# Fitting an antibody to a BetR domain surface

The site on this BetR domain protein from Negativicutes poses a mixed chemical problem. Its largely helical surface sets alanine, isoleucine, methionine and aromatic side chains among polar and charged groups. A binder has to cover nonpolar surface while leaving those groups either partnered or exposed to water.

Target sequence: MFNKHKFKASIIAAGMNMEDVANFLGLNTSTLYRKINGSSDFTRIEIKKIQDLLNLDMCKIGEIFFT

Starting antibody Fv: VH: EVQLVESGGGLVQPGGSLRLSCAASGFTLSKYWMNWVRQAPGKGLEWVGEINRNTPPGTTHYAESVKGRFTISRDDSKNSLYLQMNSLKTEDTAVYYCARSGYVETDGGYHRAGFDPWGQGTTVTVSS VL: DIVMTQTPLSLSVTPGQPASISCKSSQSLYDEFLGYHLNWVLQKPGQSPQRLIYEGSNRASGVPDRFSGSGSGTDFTLKISRVEAEDVGVYYCMQTRSRRTFGQGTKLEIK

A model of the two together, with the target as the first chain:
């Protein structure tokens, strides 16, 4: 269900570095990369934080996390 | 047609304050991270700080040399970026540029693309 | 902060000859998800800075093929295969891995 490529595109469009994303989510970078690579899932709270950080509308959230 | 135009530079005494403006045209400023970069006379470029594009009203980060003295803000209704400079020092004398954190879209996807555009700059002179 | 060190700081080149500028970072600029956080910026005399190379090796729109960027980890190089009069100016590397930091700049002049 997680679309890694659309997630990467959204981070790049927002001008973010991975350390900033991890810090905002309250994760270390290794945990963030495990979620990106599918070894664990993003929680609902983390998805909401990502929405706020990247200023994503609900359509984009659906494309990244729920397809 | 994408442009940034800085204004508000001038002569100020040490300890004084000055507010710089950066007007954006051809794009929506609130959709991008924005930066201030300065260049002292005869010196290289120095990053001053940044403001993000998200809500709440723009998380900011600053270089250590200006932290606590400078404040970056934006007014989305005027499509403008601001730099409030307080407790100015002679070492703050520089040309100040605003710059947009850019990206490019290619067949291979999105790529971080440094700063584009840059403004023309506005000169701040701090002298007694 | 990530420190960026450029060498040389000044370069004088005969037209048509190659030029090479080195940029070294105090930390790796490679991210396995986002790629390289290294950019090259040119400031021509009397002008604002302008984008030249992004993500280590990609030329910005309108930048001639004689400019190339390469490197990995902490060591990066900008090369100009045949210097032309219009290439004069100051070249900066800029890292975007952790906030932003510029190198000291390399002034390119024509002999």

Nothing here was measured: the structures were predicted, and every binding outcome was inferred from them. Numbering runs sequentially along each chain, not by an antibody scheme. Antibody residues are marked heavy or light; all others belong to the target.

## 1. Heavy H111L + light R99N

In the starting design, heavy His111 grazed target Ile12, and light Arg99 formed a salt bridge with target Asp20. With both replaced, predicted affinity decreased sharply, and the pair was dropped. The model could not place this antibody reliably. Losing the charge pair is a plausible cause, although neither change was tested alone.

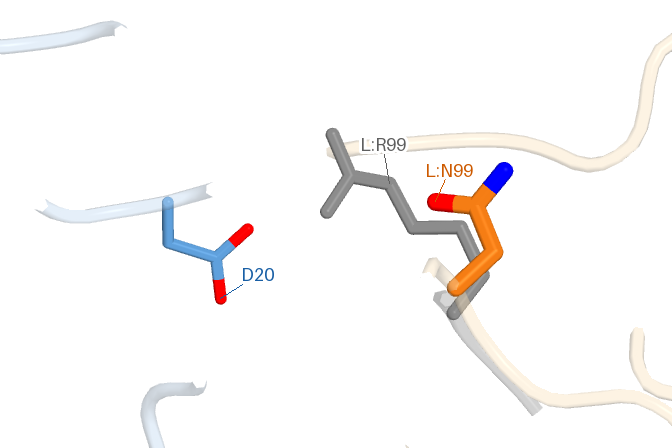
Light R99N beside target Asp20, with the old side chain gray, the new one orange and the target blue. In every panel, a dashed line is a polar contact in that particular model; the description keeps to bonds found in a majority of the models.

## 2. Heavy G109E

Heavy Gly109, in CDR-H3, had no consistent contact with the target. Glutamate was predicted to be beneficial, giving a new best design so far. It just reached target His5, so a polar interaction may have helped, though such a light contact is thin evidence.

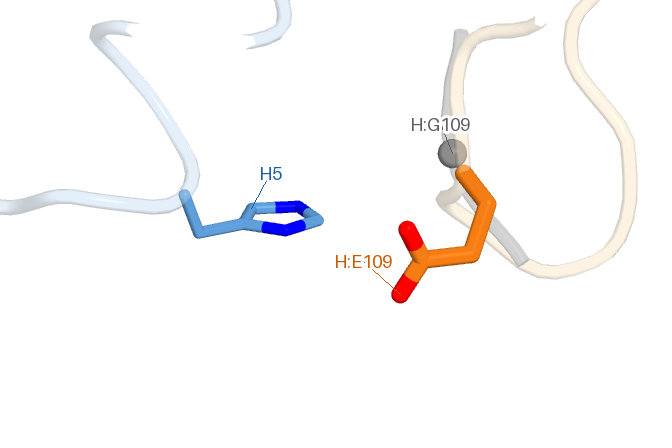
Heavy G109E beside target His5.

## 3. Heavy Y103W + light R97L

Heavy Tyr103 lay against target Ile12 and Ala13, while the backbone of light Arg97 hydrogen-bonded to target Asn17. The design ranked worse and was set aside. Both new residues kept those interactions, so the contacts do not explain the decline.

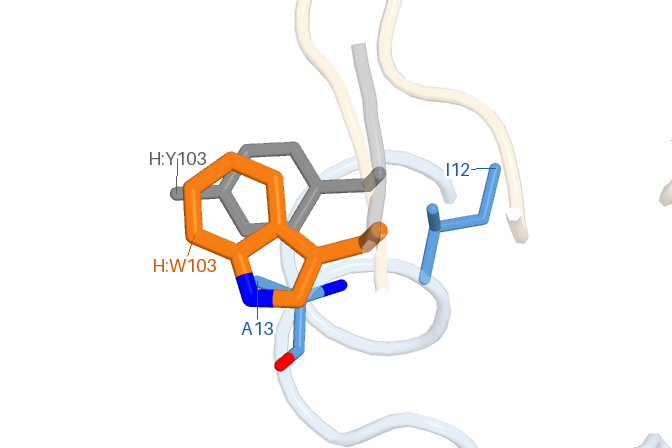
Heavy Y103W with target Ile12 and Ala13.

## 4. Light T96S + R97W

In CDR-L3, light Thr96 brushed target Asn17, the hydrogen-bond partner of light Arg97. This design was less likely to bind, by the model, and was not kept. Serine lost the marginal contact, while tryptophan preserved the backbone bond. Both designs lacking this arginine had declined, hinting that its side chain mattered, but each carried a second change.

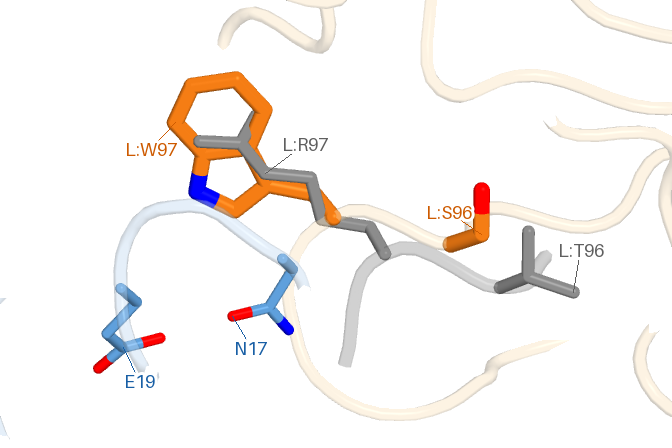
Light T96S + R97W with target Asn17 and Glu19.

## 5. Heavy Y110D + light T96S

Heavy Tyr110 covered target Ala9, Ile12 and Ala13, and light Thr96 lightly touched target Asn17. The combination was predicted to be strongly deleterious and was discarded. No dependable binding pose emerged. Aspartate probably suited this nonpolar patch poorly, since burying a carboxylate strips away its water, but the serine may also have contributed.

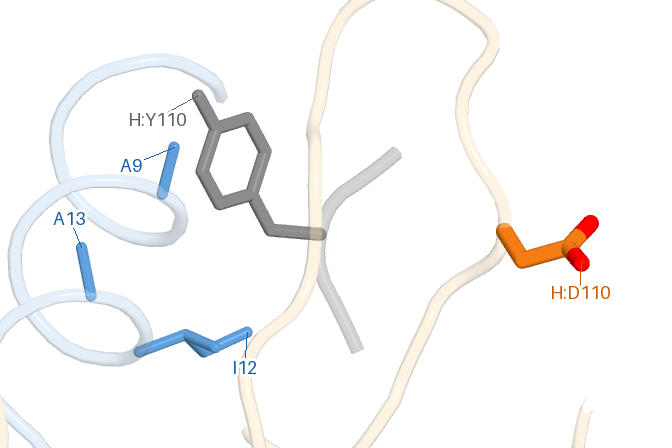
Heavy Y110D, superimposed on the earlier design's pose, with target Ala9, Ile12 and Ala13.

## 6. Heavy H111W

Heavy His111 made only glancing contact with target Ile12. Predicted affinity decreased with tryptophan, so histidine stayed. The larger ring merely skimmed target Ala9 and Ile12, apparently adding bulk without close packing.

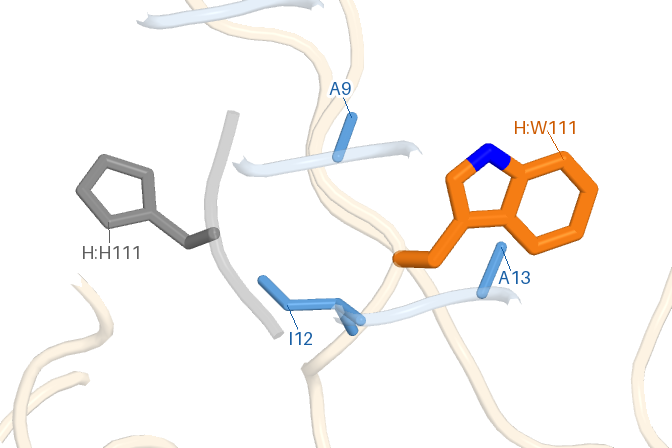
Heavy H111W with target Ala9, Ile12 and Ala13, the old binder superimposed on the new pose.

## 7. Light D31W

Light Asp31, in CDR-L1, rested against target Met18 and hydrogen-bonded to target Tyr33. The tryptophan design ranked far worse and was rejected. Its placement was uncertain. Tryptophan cannot accept a hydrogen bond as a carboxylate does, and its size may have crowded the loop.

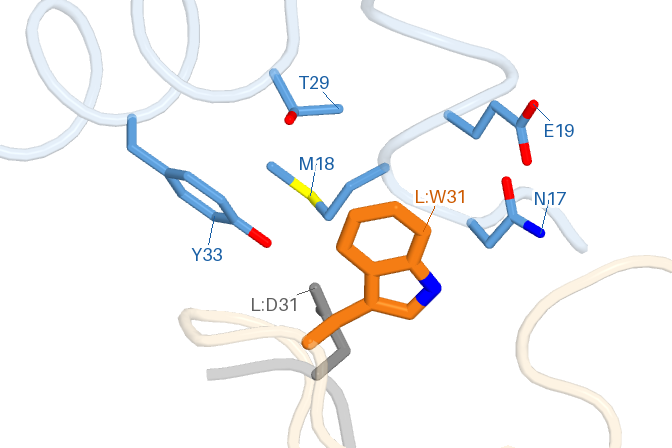
Light D31W with target Asn17, Met18, Glu19, Thr29 and Tyr33.

## 8. Light L34Y

Light Leu34 nestled among target Ile11, Ile12, Asn17 and Met18. Tyrosine made the antibody much less likely to bind, by the model, and leucine was retained. No reliable complex was predicted. A long, rigid ring ending in a hydroxyl probably fitted badly in this mostly aliphatic space.

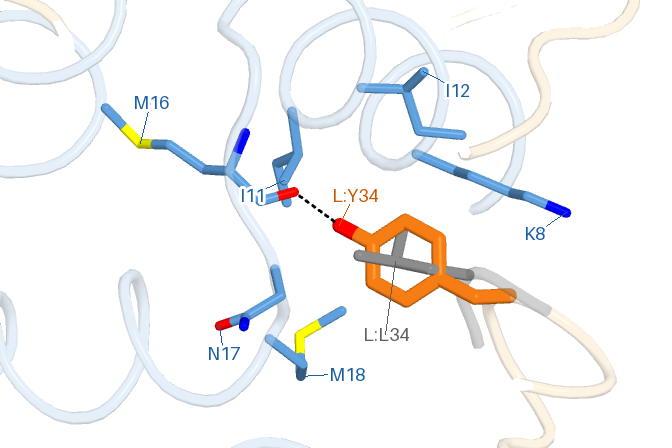
Light L34Y with target Lys8, Ile11, Ile12, Met16, Asn17 and Met18.

## 9. Light E32A + F33T

Light Glu32 leaned on target Tyr33. Light Phe33 contacted target Lys4, Phe7, Lys8, Met18, Tyr33 and Ile36, and its backbone hydrogen-bonded to Lys8. Predicted affinity decreased greatly, and both changes were abandoned. The model found no convincing pose. Threonine probably could not fill the space that the phenyl ring had occupied, although the alanine's effect was not separated.

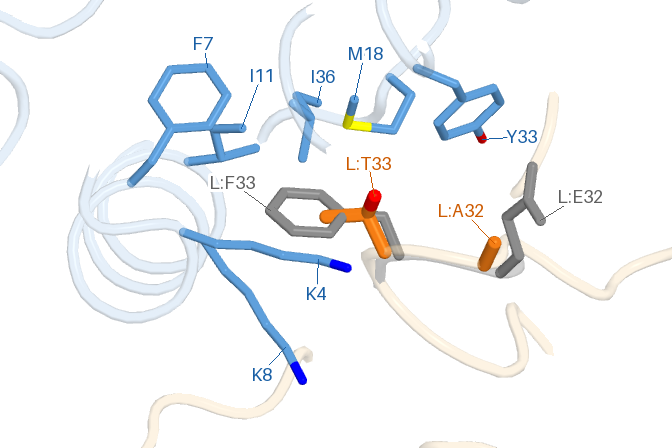
Light E32A + F33T with target residues including Phe7, Lys8, Met18, Tyr33 and Ile36.

## 10. Heavy T55L + R112H

Heavy Thr55, in CDR-H2, had no stable target partner. Heavy Arg112 touched target Ile12 and hydrogen-bonded to the backbone of target Met16. The pair ranked better and was carried forward. Leucine reached target Asn55, while histidine kept both of arginine's interactions and added target Gly15. Extra packing at either position could explain the gain.

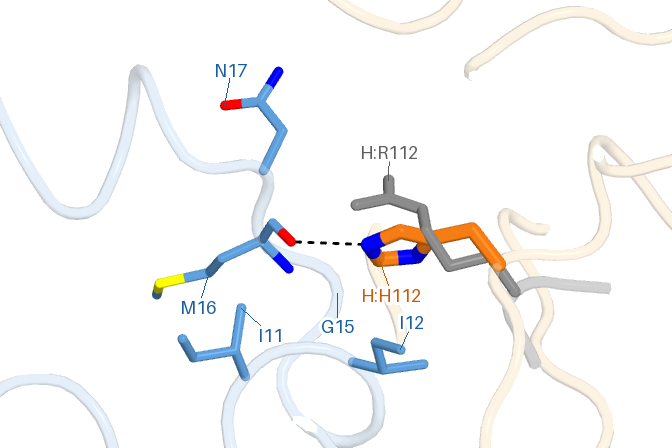
Heavy R112H with target Ile11, Ile12, Gly15, Met16 and Asn17.

## 11. Light L34V

Light Leu34 still sat against target Ile11, Ile12, Asn17 and Met18. Valine was predicted to be deleterious and was not adopted. It held Ile12 and Met18 but lost the others. Together with the tyrosine result, this suggested a space matched to leucine's length and shape.

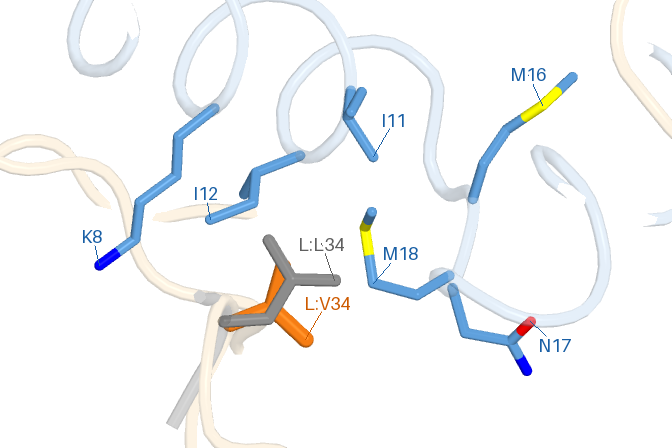
Light L34V with target Lys8, Ile11, Ile12, Met16, Asn17 and Met18.

## 12. Heavy R53N

Heavy Arg53 lay against target Ala14. Asparagine was predicted to be roughly neutral, leaving the best design so far unchanged. The shorter side chain hardly reached Ala14, suggesting that arginine's contact there contributed little.

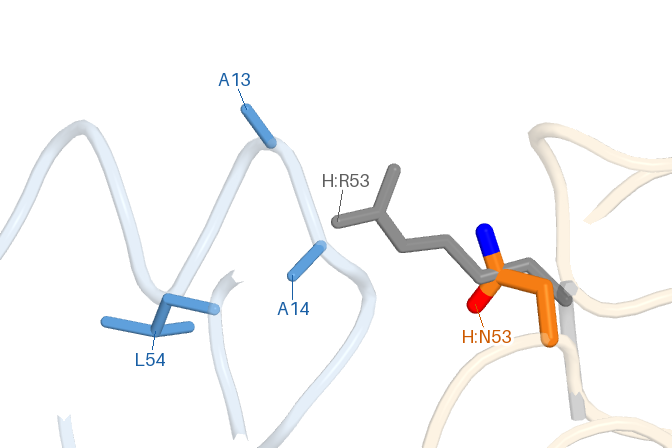
Heavy R53N with target Ala13, Ala14 and Leu54.

## 13. Heavy S101L + Y110T

Heavy Ser101 made no persistent contact, whereas heavy Tyr110 spanned target Ala9, Ile12 and Ala13. Predicted affinity increased, and both changes were kept. Leucine settled onto target Gly15, and threonine retained Ala9 and Ile12. Meanwhile, heavy Tyr103 lost Ile12, and heavy His112 lost Gly15 and its bond to Met16. Glycine leaves the backbone accessible, so covering it with leucine may have outweighed these losses, though threonine could share the credit.

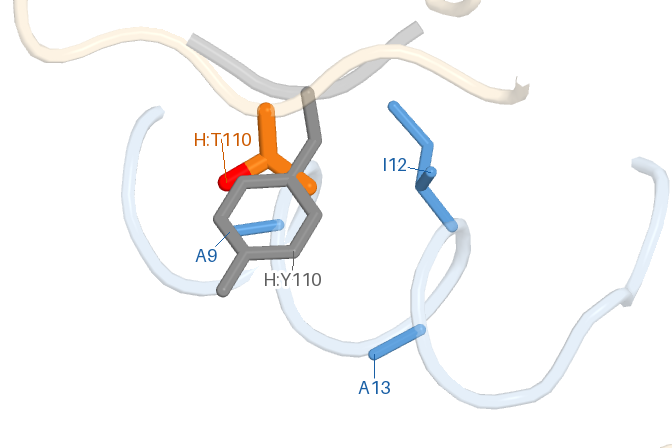
Heavy Y110T with target Ala9, Ile12 and Ala13.

## 14. Heavy R53N + light H37Y

Heavy Arg53 contacted target Ala14, while light His37 had no regular partner on the target. This design was more likely to bind, by the model, and became the best design so far.

Tyrosine reached target Asn17, and heavy Asn53 only grazed Ala14. Nearby, heavy Asn54 gained a hydrogen bond to the Ala14 backbone and contact with target Met16, while heavy Leu55 added target Asp20. The earlier neutrality of heavy R53N points toward tyrosine, but in this newer background asparagine may also have let CDR-H2 settle differently.

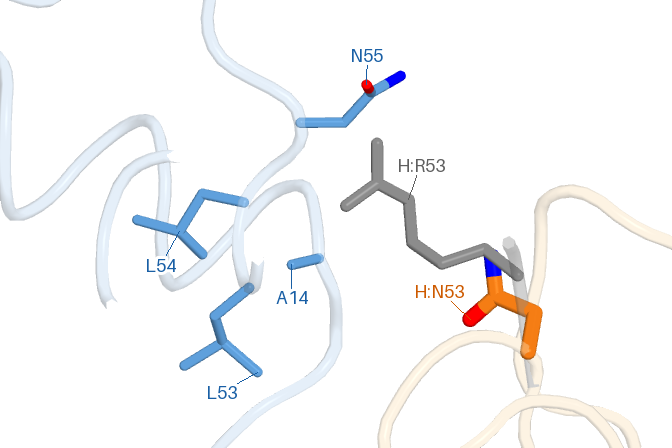
Heavy R53N with target Ala14, Leu53, Leu54 and Asn55.

## 15. Heavy L55V + light Y37R

Heavy Leu55 now lay among target Met16, Asp20, Phe24 and Leu53, and light Tyr37 met target Asn17. The design ranked far worse and was dropped. Valine kept only Phe24 and Leu53, arginine found no lasting contact, and light Leu34 lost a contact with target Lys8. Reduced packing on both chains was the likely cause.

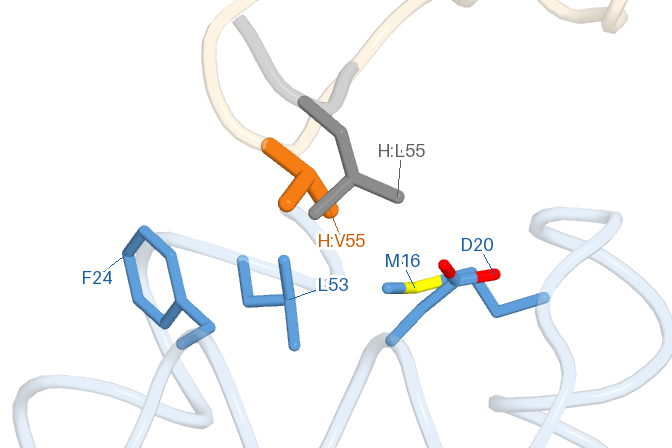
Heavy L55V with target Met16, Asp20, Phe24 and Leu53.

## 16. Heavy L101Y + T110Y

Heavy Leu101 covered target Gly15, and heavy Thr110 touched target Ala9 and Ile12. The pair was predicted to be strongly deleterious and was not retained. The tyrosines preserved those contacts, and heavy Tyr110 regained Ala13. However, heavy Glu109 lost a hydrogen bond to target His5, and light Leu34 lost target Lys8. The bulkier rings may have shifted the antibody, costing it interactions elsewhere.

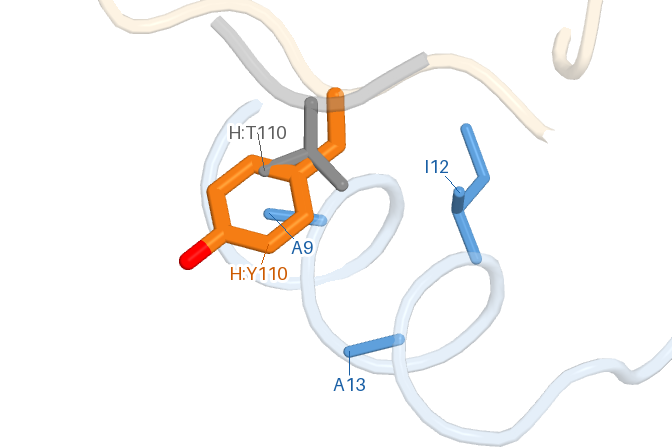
Heavy T110Y with target Ala9, Ile12 and Ala13.

## What this target wants from a binder

Design 14 was the best overall, carrying heavy R53N + T55L + S101L + G109E + Y110T + R112H and light H37Y. It ranked far better than the start, with a confidently predicted interface.

Final sequence: VH: EVQLVESGGGLVQPGGSLRLSCAASGFTLSKYWMNWVRQAPGKGLEWVGEINNNLPPGTTHYAESVKGRFTISRDDSKNSLYLQMNSLKTEDTAVYYCARLGYVETDGETHHAGFDPWGQGTTVTVSS VL: DIVMTQTPLSLSVTPGQPASISCKSSQSLYDEFLGYYLNWVLQKPGQSPQRLIYEGSNRASGVPDRFSGSGSGTDFTLKISRVEAEDVGVYYCMQTRSRRTFGQGTKLEIK

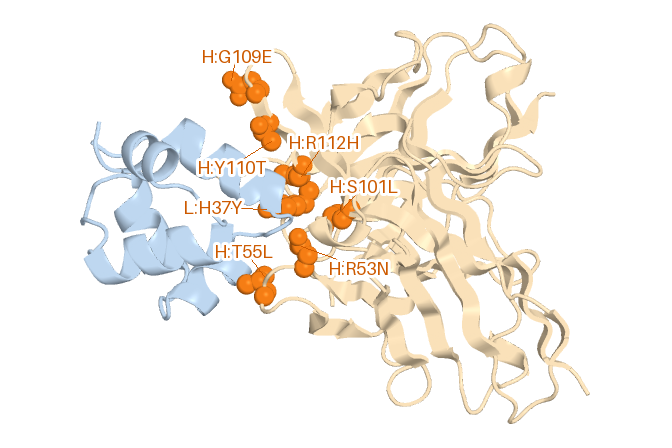
The whole final complex, with the target pale blue, the binder pale orange and side chains that differ from the start as orange spheres.

The predictions favor a closely fitted CDR-L1: aromatic light Phe33 against target Phe7, Met18 and Ile36, aliphatic light Leu34 against target Ile11 and Ile12, and light Asp31 hydrogen-bonding to target Tyr33. Around target Asn17, they favor the ring of light Tyr37 and keeping light Arg97, which bonds through its backbone.

On the heavy chain, they favor leucine at 55 for the patch around target Met16 and Phe24, leucine at 101 over target Gly15, and glutamate at 109 near target His5. Compact heavy Thr110 and His112 cover target Ile12, while heavy Trp33 and Asn54 hydrogen-bond to the target Ala14 backbone. Many of these preferences rest on paired changes or on contacts alone.

The predictions disfavor large aromatics at light 31, light 34 and heavy 111, and shortening light Leu34. Less certainly, they argue against shrinking light Phe33 or heavy Leu55, replacing light Arg99, placing aspartate at heavy 110, or putting tyrosines at both heavy 101 and 110.